# Side-chain requirements of a minibinder against an ACT domain-containing protein

The target is an ACT domain-containing protein from Alphaproteobacteria, and the sequence used may represent a single domain of it. Its binding site comprises an exposed β-strand edge, the adjoining sheet face and a neighbouring helix.

Target sequence: MSAATATEPSTSSPSFRRFHAPEQPRPVVHALDAPVWCYGVSADPSPGLLPRVLEFVAKRGLVPLVVHASRCVERDAHGIEDTLSVDLQVDGLDPDAARHVGNCLGEIVGVRHVAMSRRG

The binder is a 92-residue miniprotein.

Starting sequence: SPVLKETTTELEGFVIKSLLKKKTPRVQEFDLELYEKKEDGSEEIVGLAEVTIDKNEKGKKLGQVENIEGIRQSPKYQRVFKRFFIRFIRNN

This is the structural model for those sequences.
């Protein structure tokens, strides 16, 4: 059972819109406003998978803000799916580096796909 | 942008519409709309997201989720979206 939750709830009602959000003004600079990159890694549940993911992160000199892994077995219309999900949150990356990390995570043996999003 | 393809999925009392906006050999761009089904049969939009799926020459996929609205408001929206999204990347 995963303990990782997605991001902060909003107190406002959902709004319906098509998204090309304008760039927001950056606050006066200090490191606490740097973006956090969130990676959802979906993978085959194998013993070596999580060590390979974490070794990759360490090799890049990154210390994640969050690491959460869970194994989920779900039945759907196409049968039974057994998935290892790894949620990683990291800071200290510019957008090009963040995308490169996402692509490299996808190249790890056993990873089915990677989702990435930006917070902040 | 025009919608090139629309796909609808029902999952756990929700309806997710995926609106394909752009497709090249390496890149697909989607608008995703999450609706909650109400007991009276109506559907209320509760979430939006923009998704880009990049595929390299080896066929490996990276999904980028941007401009998320509404989905972060509730843990149940987040769970349903995550369950949908696992299959969505695989199938596209």
């Amino acid at each position: 059972m995963s303990a990782a939750t997605a991001t902060e709830p909003s107190t406002s009602s959902p709004s319906f819109r098509r998204f090309h959000a304008p760039e927001q003004p950056r606050p006066v600079v200090h490191a606490l406003d740097a973006p956090v990159w969130c990676y959802g890694v979906s993978a085959d549940p194998s013993p070596g998978l999580l060590p390979r993911v974490l070794e990759f992160v360490a090799k890049r000199g990154l210390v994640p803000l969050v690491v959460h892994a869970s194994r989920c077995v779900e039945r759907d219309a196409h049968g039974i799916e057994d998935t290892l999900s790894v949620d990683l949150q990291v800071d200290g990356l510019d957008p090009d580096a963040a995308r490169h990390v996402g692509n490299c995570l996808g190249e790890i043996v056993g990873v089915r796909h990677v989702a990435m999003s930006r917070r902040g | 942008s025009p919608v090139l393809k629309e796909t609808t999925t029902e999952l756990e009392g929700f309806v997710i519409k995926s609106l394909l906006k752009k497709k090249t050999p390496r890149v697909q761009e989607f608008d995703l709309e999450l609706y909650e089904k109400k007991e009276d049969g109506s559907e209320e939009i509760v979430g939006l997201a923009e998704v880009t799926i990049d595929k390299n020459e080896k066929g490996k996929k990276l999904g980028q989720v941007e401009n998320i609205e509404g989905i972060r408001q509730s843990p149940k929206y987040q769970r349903v979206f995550k369950r949908f999204f696992i299959r969505f990347i695989r199938n596209n």

All structures and effects described here are computed predictions, with no experimental measurement behind them.

In the starting model, binder strand 5 pairs with the backbone of target Val114 and Met116. Binder strand 4 meets the target helix at Arg99 and Glu107, while the binder's helix lies across the sheet. Each mutant is compared with its parent, the best design so far, and its mutations are carried forward only if it improves on that parent.

## The strand pairing and its surroundings

The first mutant is L48F/K60E. Binder Leu48, in strand 4, has no persistent target contact, whereas Lys60, in strand 5, hydrogen-bonds to the backbone of target Val111. Predicted affinity decreases sharply. The complex cannot be modelled reliably, so contacts offer no explanation and the two effects cannot be separated.

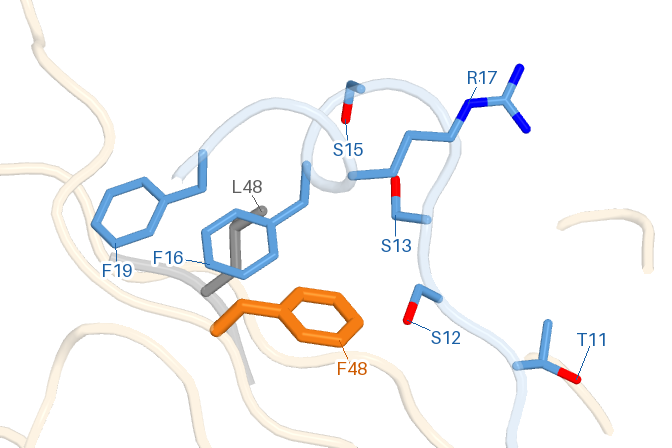
L48F beside target Ser15, Phe16, Arg17 and Phe19, with the old side chain gray, the new one orange and target residues blue. Each close-up shows one of several predicted models, with close polar atoms joined by dashes; the text follows the consensus of the predictions, so the two can differ.

V65N/R72S alters binder Val65, which pairs with the backbone of target Met116, and the loop residue Arg72, which grazes target Ser117 and Arg118. The modelled interaction is essentially unchanged, and the parent stays. Asn65 keeps the pairing and hydrogen-bonds to target Ser117, Ser72 makes no lasting contact, and a shifted pose lets binder Lys82 form a salt bridge with target Asp87. Small gains and losses may cancel.

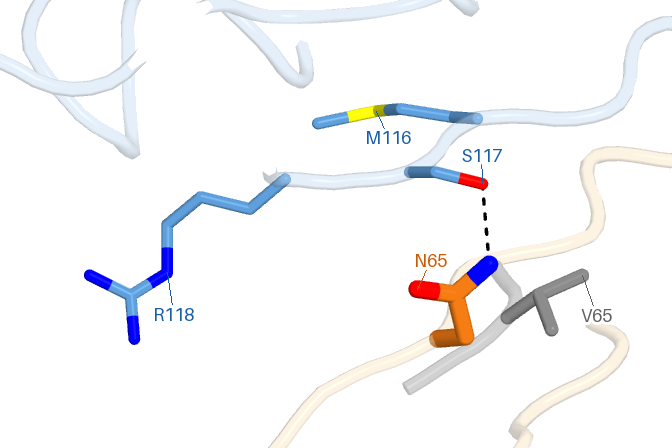
V65N with target Met116, Ser117 and Arg118.

G63A adds a methyl group in strand 5, where binder Gly63 makes backbone hydrogen bonds with target Val114 and Met116. This mutant is predicted to bind much more tightly and becomes the parent. Ala63 retains the pairing and rests against target Ala115. The pose adjusts, with binder Arg72 hydrogen-bonding to target Ser117 and binder Lys82 bridging to target Asp87. The methyl probably fills a small space while making the strand less flexible.

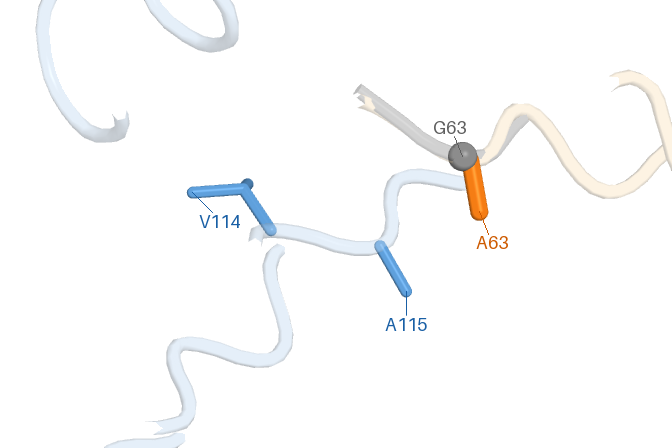
G63A with target Val114 and Ala115.

K60E, now on its own, reverses the charge of the binder lysine that bonds to the backbone of target Val111. The modelled interaction gets far weaker. Glu60 lies against target Glu107, which loses its salt bridge with binder Lys58. Repulsion between the carboxylates is the likely cause, and may also have contributed in L48F/K60E.

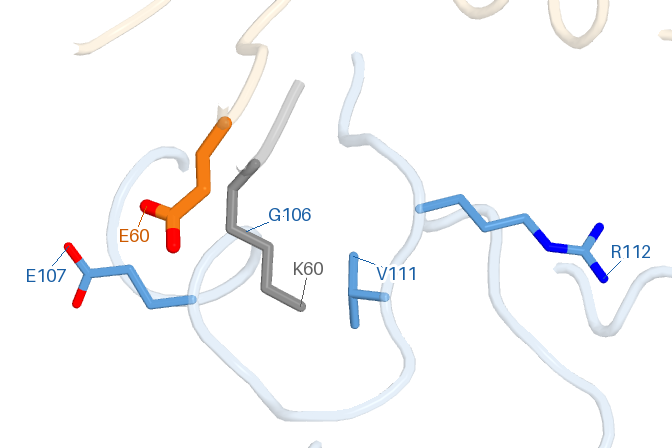
K60E with target Gly106, Glu107, Val111 and Arg112.

Q64W/R90H replaces binder Gln64, which hydrogen-bonds to target Arg99 and touches Met116, and the binder helix residue Arg90, salt-bridged to target Glu81. A large decrease in predicted affinity follows. Trp64 contacts target Trp37, Arg99 and Met116, but His90 only brushes target His113, and in the altered pose binder Lys82 parts from target Asp87. Lost charge pairing, the bulky indole or both could be responsible.

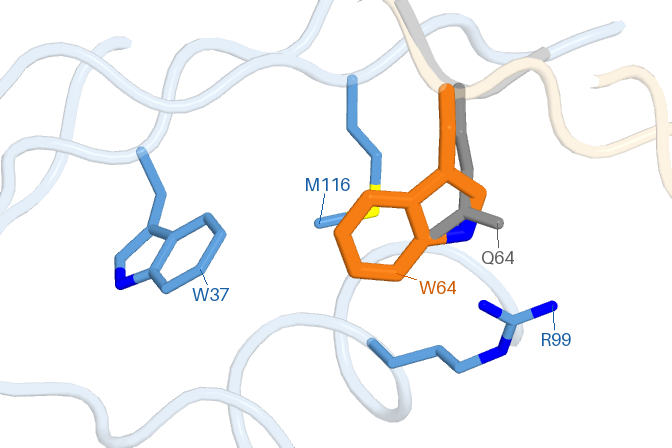
Q64W with target Trp37, Arg99 and Met116.

In A63E/I68Y, the binder positions changed are Ala63, seated against target Ala115, and the loop residue Ile68, in marginal contact with target Ser117. The mutant is predicted to bind far more weakly, and no dependable pose emerges. A space suited to a methyl group plausibly cannot hold a charged glutamate, although the tyrosine may contribute.

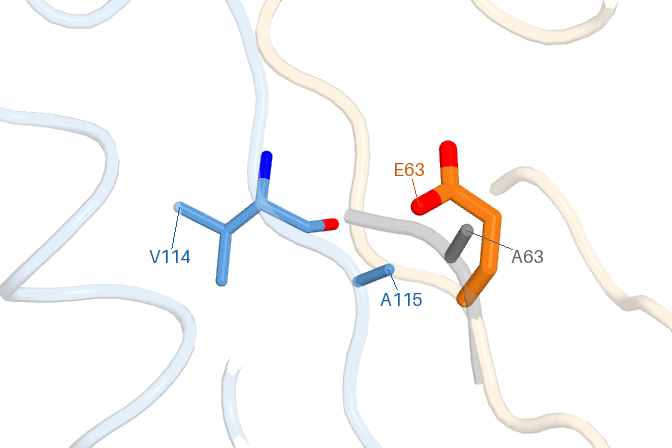
A63E, with the mutant superimposed on the parent's pose, beside target Val114 and Ala115.

L62V/I89Y changes two hydrophobic binder residues. Leu62 in strand 5 lies against target Arg99, Gly102, Val114 and Met116, and Ile89 in the helix against target His113. Predicted affinity decreases steeply, and the binder's placement is uncertain. Valine may be too short to span the leucine's patch, or tyrosine too large for its site.

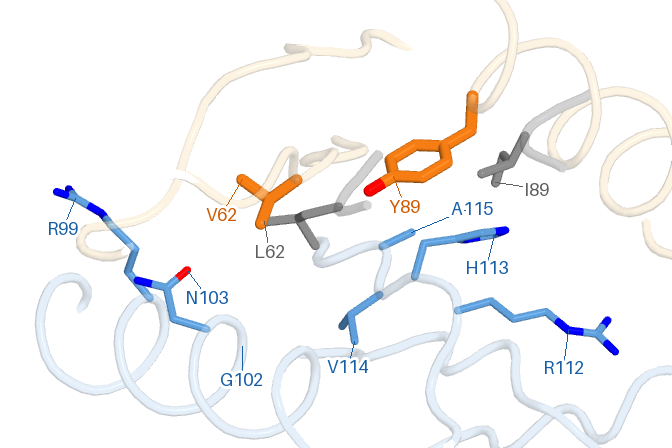
L62V/I89Y with target Arg99, Gly102, His113 and Val114 among the surrounding residues.

## Polar contacts flanking the paired strands

K82S shortens the binder helix residue that forms a salt bridge with target Asp87. The modelled interaction gets weaker. Ser82 has no stable partner on the target, which suggests that lysine's reach and positive charge are useful here.

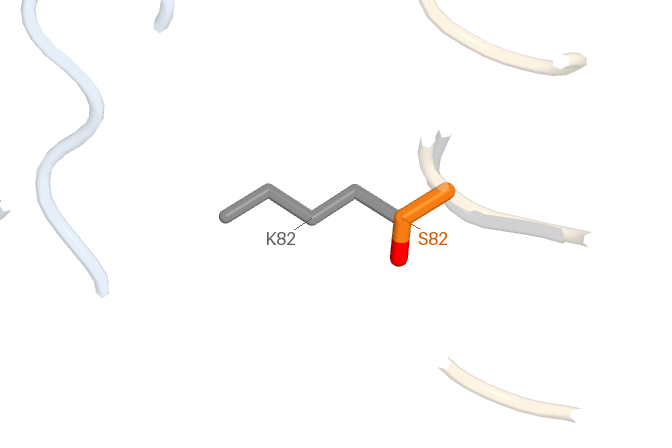
K82S, with the parent superimposed on the mutant's pose and no target residue near enough to draw.

R72D reverses a charge in the binder loop, where Arg72 now hydrogen-bonds to target Ser117 and the Arg118 backbone and leans on Arg119. Predicted affinity decreases. Asp72 maintains none of these contacts, presumably because it is short and its side chain cannot donate hydrogen bonds. Serine may have been tolerated earlier because the arginine was then only loosely engaged, or because V65N compensated.

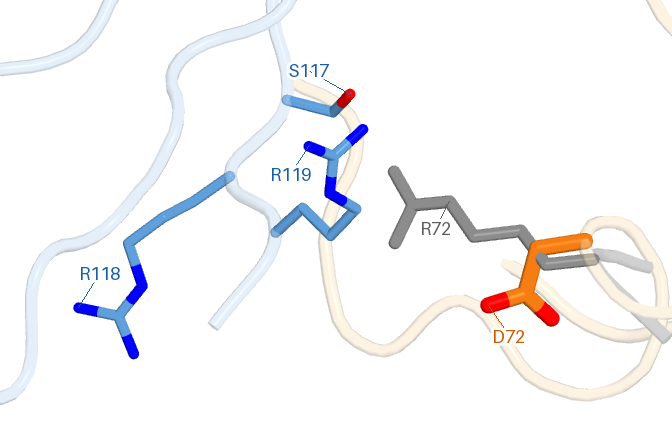
R72D with target Ser117, Arg118 and Arg119.

N56M/R72E changes the same arginine together with binder Asn56, which hydrogen-bonds from strand 4 to target Glu107. The mutant is predicted to bind much more weakly. Met56 touches target Asn103 instead, Glu72 disengages, and binder Lys58 loses its bridge to target Glu107. In the shifted pose, binder Lys60 and Arg83 meet target Gly106 and Glu74, respectively, but this packing apparently cannot replace the polar contacts lost at both sites.

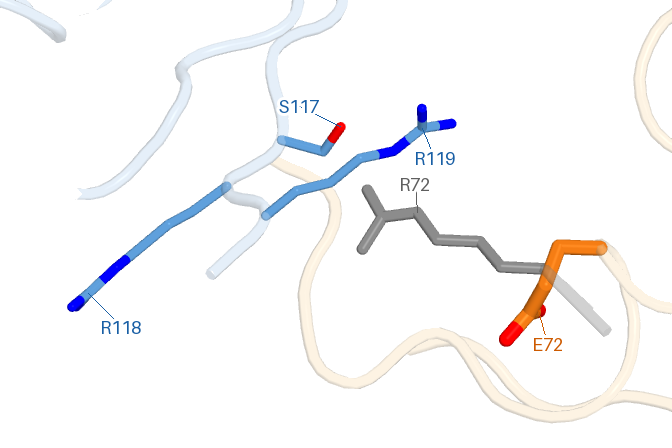
R72E with target Ser117, Arg118 and Arg119.

## The sheet face and the adjacent strand edge

D54E/I86R lengthens binder Asp54, salt-bridged from strand 4 to target Arg99, and replaces the helix residue Ile86, which scarcely reaches target Ser42 and His113. Predicted affinity increases, and both mutations pass into the parent. Glu54 preserves its bridge, while Arg86 lies along target Cys72 and Thr83 and pairs with Glu74. The new charge pair is a plausible source of the gain, but neither mutation is tested alone.

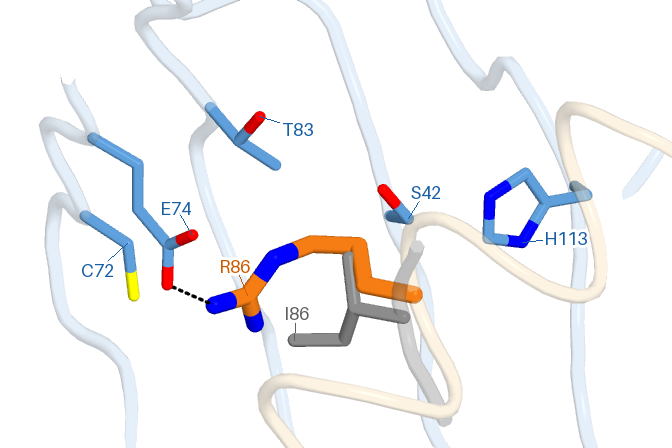
I86R with target Ser42, Cys72, Glu74, Thr83 and His113.

V65T/R83Q affects binder Val65, backbone-paired with target Met116, and Arg83 in the binder helix, now salt-bridged to target Glu74. The result is a weaker modelled interaction. The pose moves, and Thr65 adds a hydrogen bond to the Met116 backbone, whereas Gln83 hardly contacts Glu74. Loss of the salt bridge may outweigh the added bond, though a cost from threonine cannot be excluded.

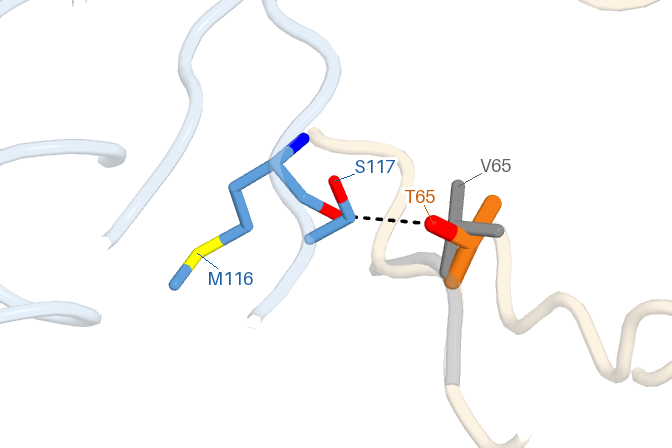
V65T, with the parent superimposed on the mutant's pose, beside target Met116 and Ser117.

R87E reverses the charge of binder Arg87, which bridges from the helix to target Asp76 and Glu81. This mutant is predicted to bind more weakly. The pose shifts and Glu87 sits near both acids, so attraction has probably given way to repulsion.

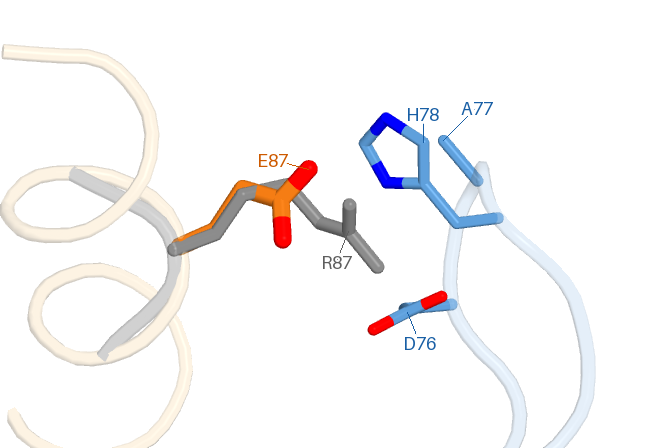
R87E, with the parent superimposed on the mutant's pose, beside target Asp76, Ala77 and His78.

Q64I/I89Q exchanges polar and hydrophobic character between binder Gln64, touching target Met116, and binder Ile89, touching target His113. The modelled interaction gets stronger, making this mutant the parent. Both contacts persist, and Gln89 also hydrogen-bonds to the backbone of target Val114. As the pose adjusts, binder Lys58 settles against target Glu107, while binder Lys60 and Lys61 lose hydrogen bonds to the backbones of target Val111 and Val114, respectively. Isoleucine may suit the strand and its methionine neighbour, and glutamine the exposed backbone, but their shares are unresolved.

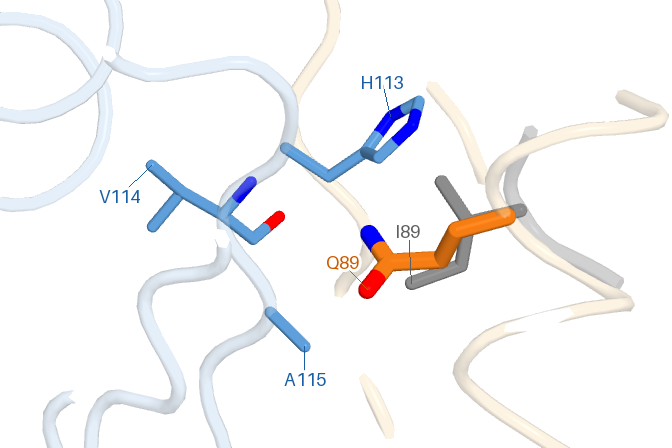
I89Q with target His113, Val114 and Ala115.

K61R/F85R places arginines at binder Lys61, a strand residue now only skimming target Val114, and Phe85, a helix residue resting on target Ala115. There is a decrease in predicted affinity. Arg61 remains peripheral, while Arg85, in a shifted pose, contacts target Gly40 and Ala115 and bridges to Asp87. These added contacts do not explain the loss; partly burying a charge in place of an aromatic ring is one possible cost.

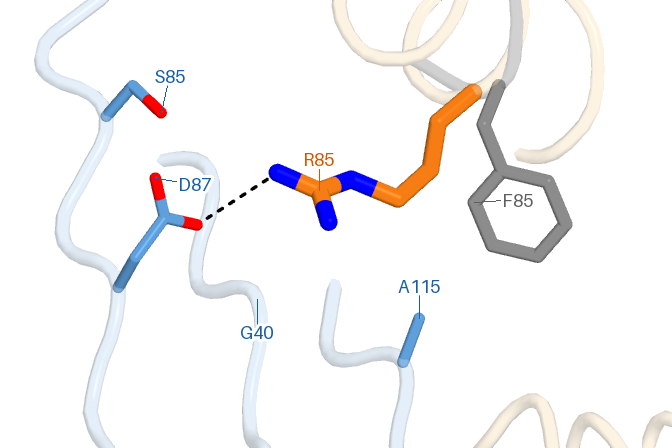
F85R, with the parent superimposed on the mutant's pose, beside target Gly40, Ser85, Asp87 and Ala115.

L62F enlarges binder Leu62, which sits among target Gly102, Val114 and Met116. The modelled interaction weakens. Phe62 touches the same residues, but the binder moves, gaining hydrogen bonds from Lys60 to the target Val111 backbone and from Gln89 to target His113. The contacts alone do not account for the outcome, though a rigid ring may fit less well than leucine.

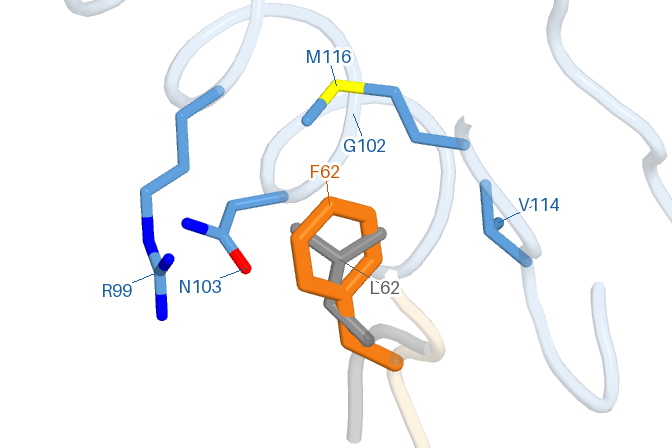
L62F with target Arg99, Gly102, Asn103, Val114 and Met116.

## The interface as a whole

The best design is the Q64I/I89Q mutant, which carries D54E/G63A/Q64I/I86R/I89Q relative to the start. Its interface is modelled with confidence, and its predicted affinity is much higher than that of the starting design.

Final sequence: SPVLKETTTELEGFVIKSLLKKKTPRVQEFDLELYEKKEDGSEEIVGLAEVTIEKNEKGKKLAIVENIEGIRQSPKYQRVFKRFFRRFQRNN

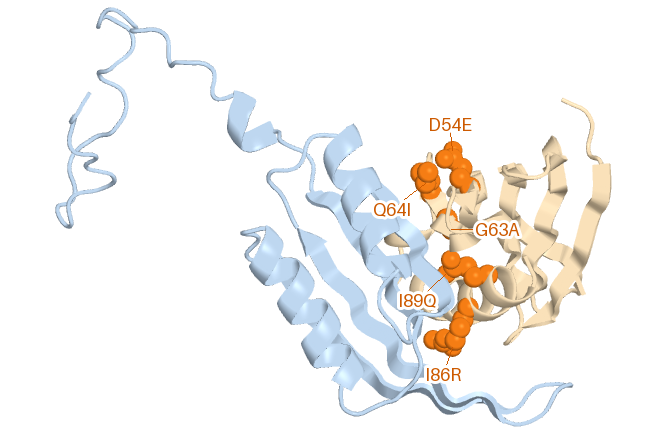
The final complex, with the target pale blue, the binder pale orange and side chains that differ from the start as orange spheres.

The predictions favor a binder strand that pairs with target Val114 and Met116 through the backbone at positions 63 and 65. Its side chains are best nonpolar and closely sized: leucine rather than phenylalanine at 62, and alanine at 63 against target Ala115. Isoleucine at 64 is favored jointly with glutamine at 89, which reaches the target backbone from the helix.

Across the sheet, they favor a binder helix with phenylalanine at 85 and long, positively charged residues at 82, 83, 86, 87 and 90, facing target Glu74, Asp76, Glu81 and Asp87. Single mutations support this directly at 82 and 87, as they do for arginine at loop position 72. Against the target helix, the best design has an acid at 54 for target Arg99, and Asn56 and Lys58 for target Glu107.

The clearest things to avoid are acidic residues at binder positions 60, 72 and 87. Glutamate at 63, tryptophan at 64 and arginine at 85 are also suspect, although each appears only alongside another mutation. Throughout, matching size and charge appears to matter more to predicted affinity than simply adding contacts.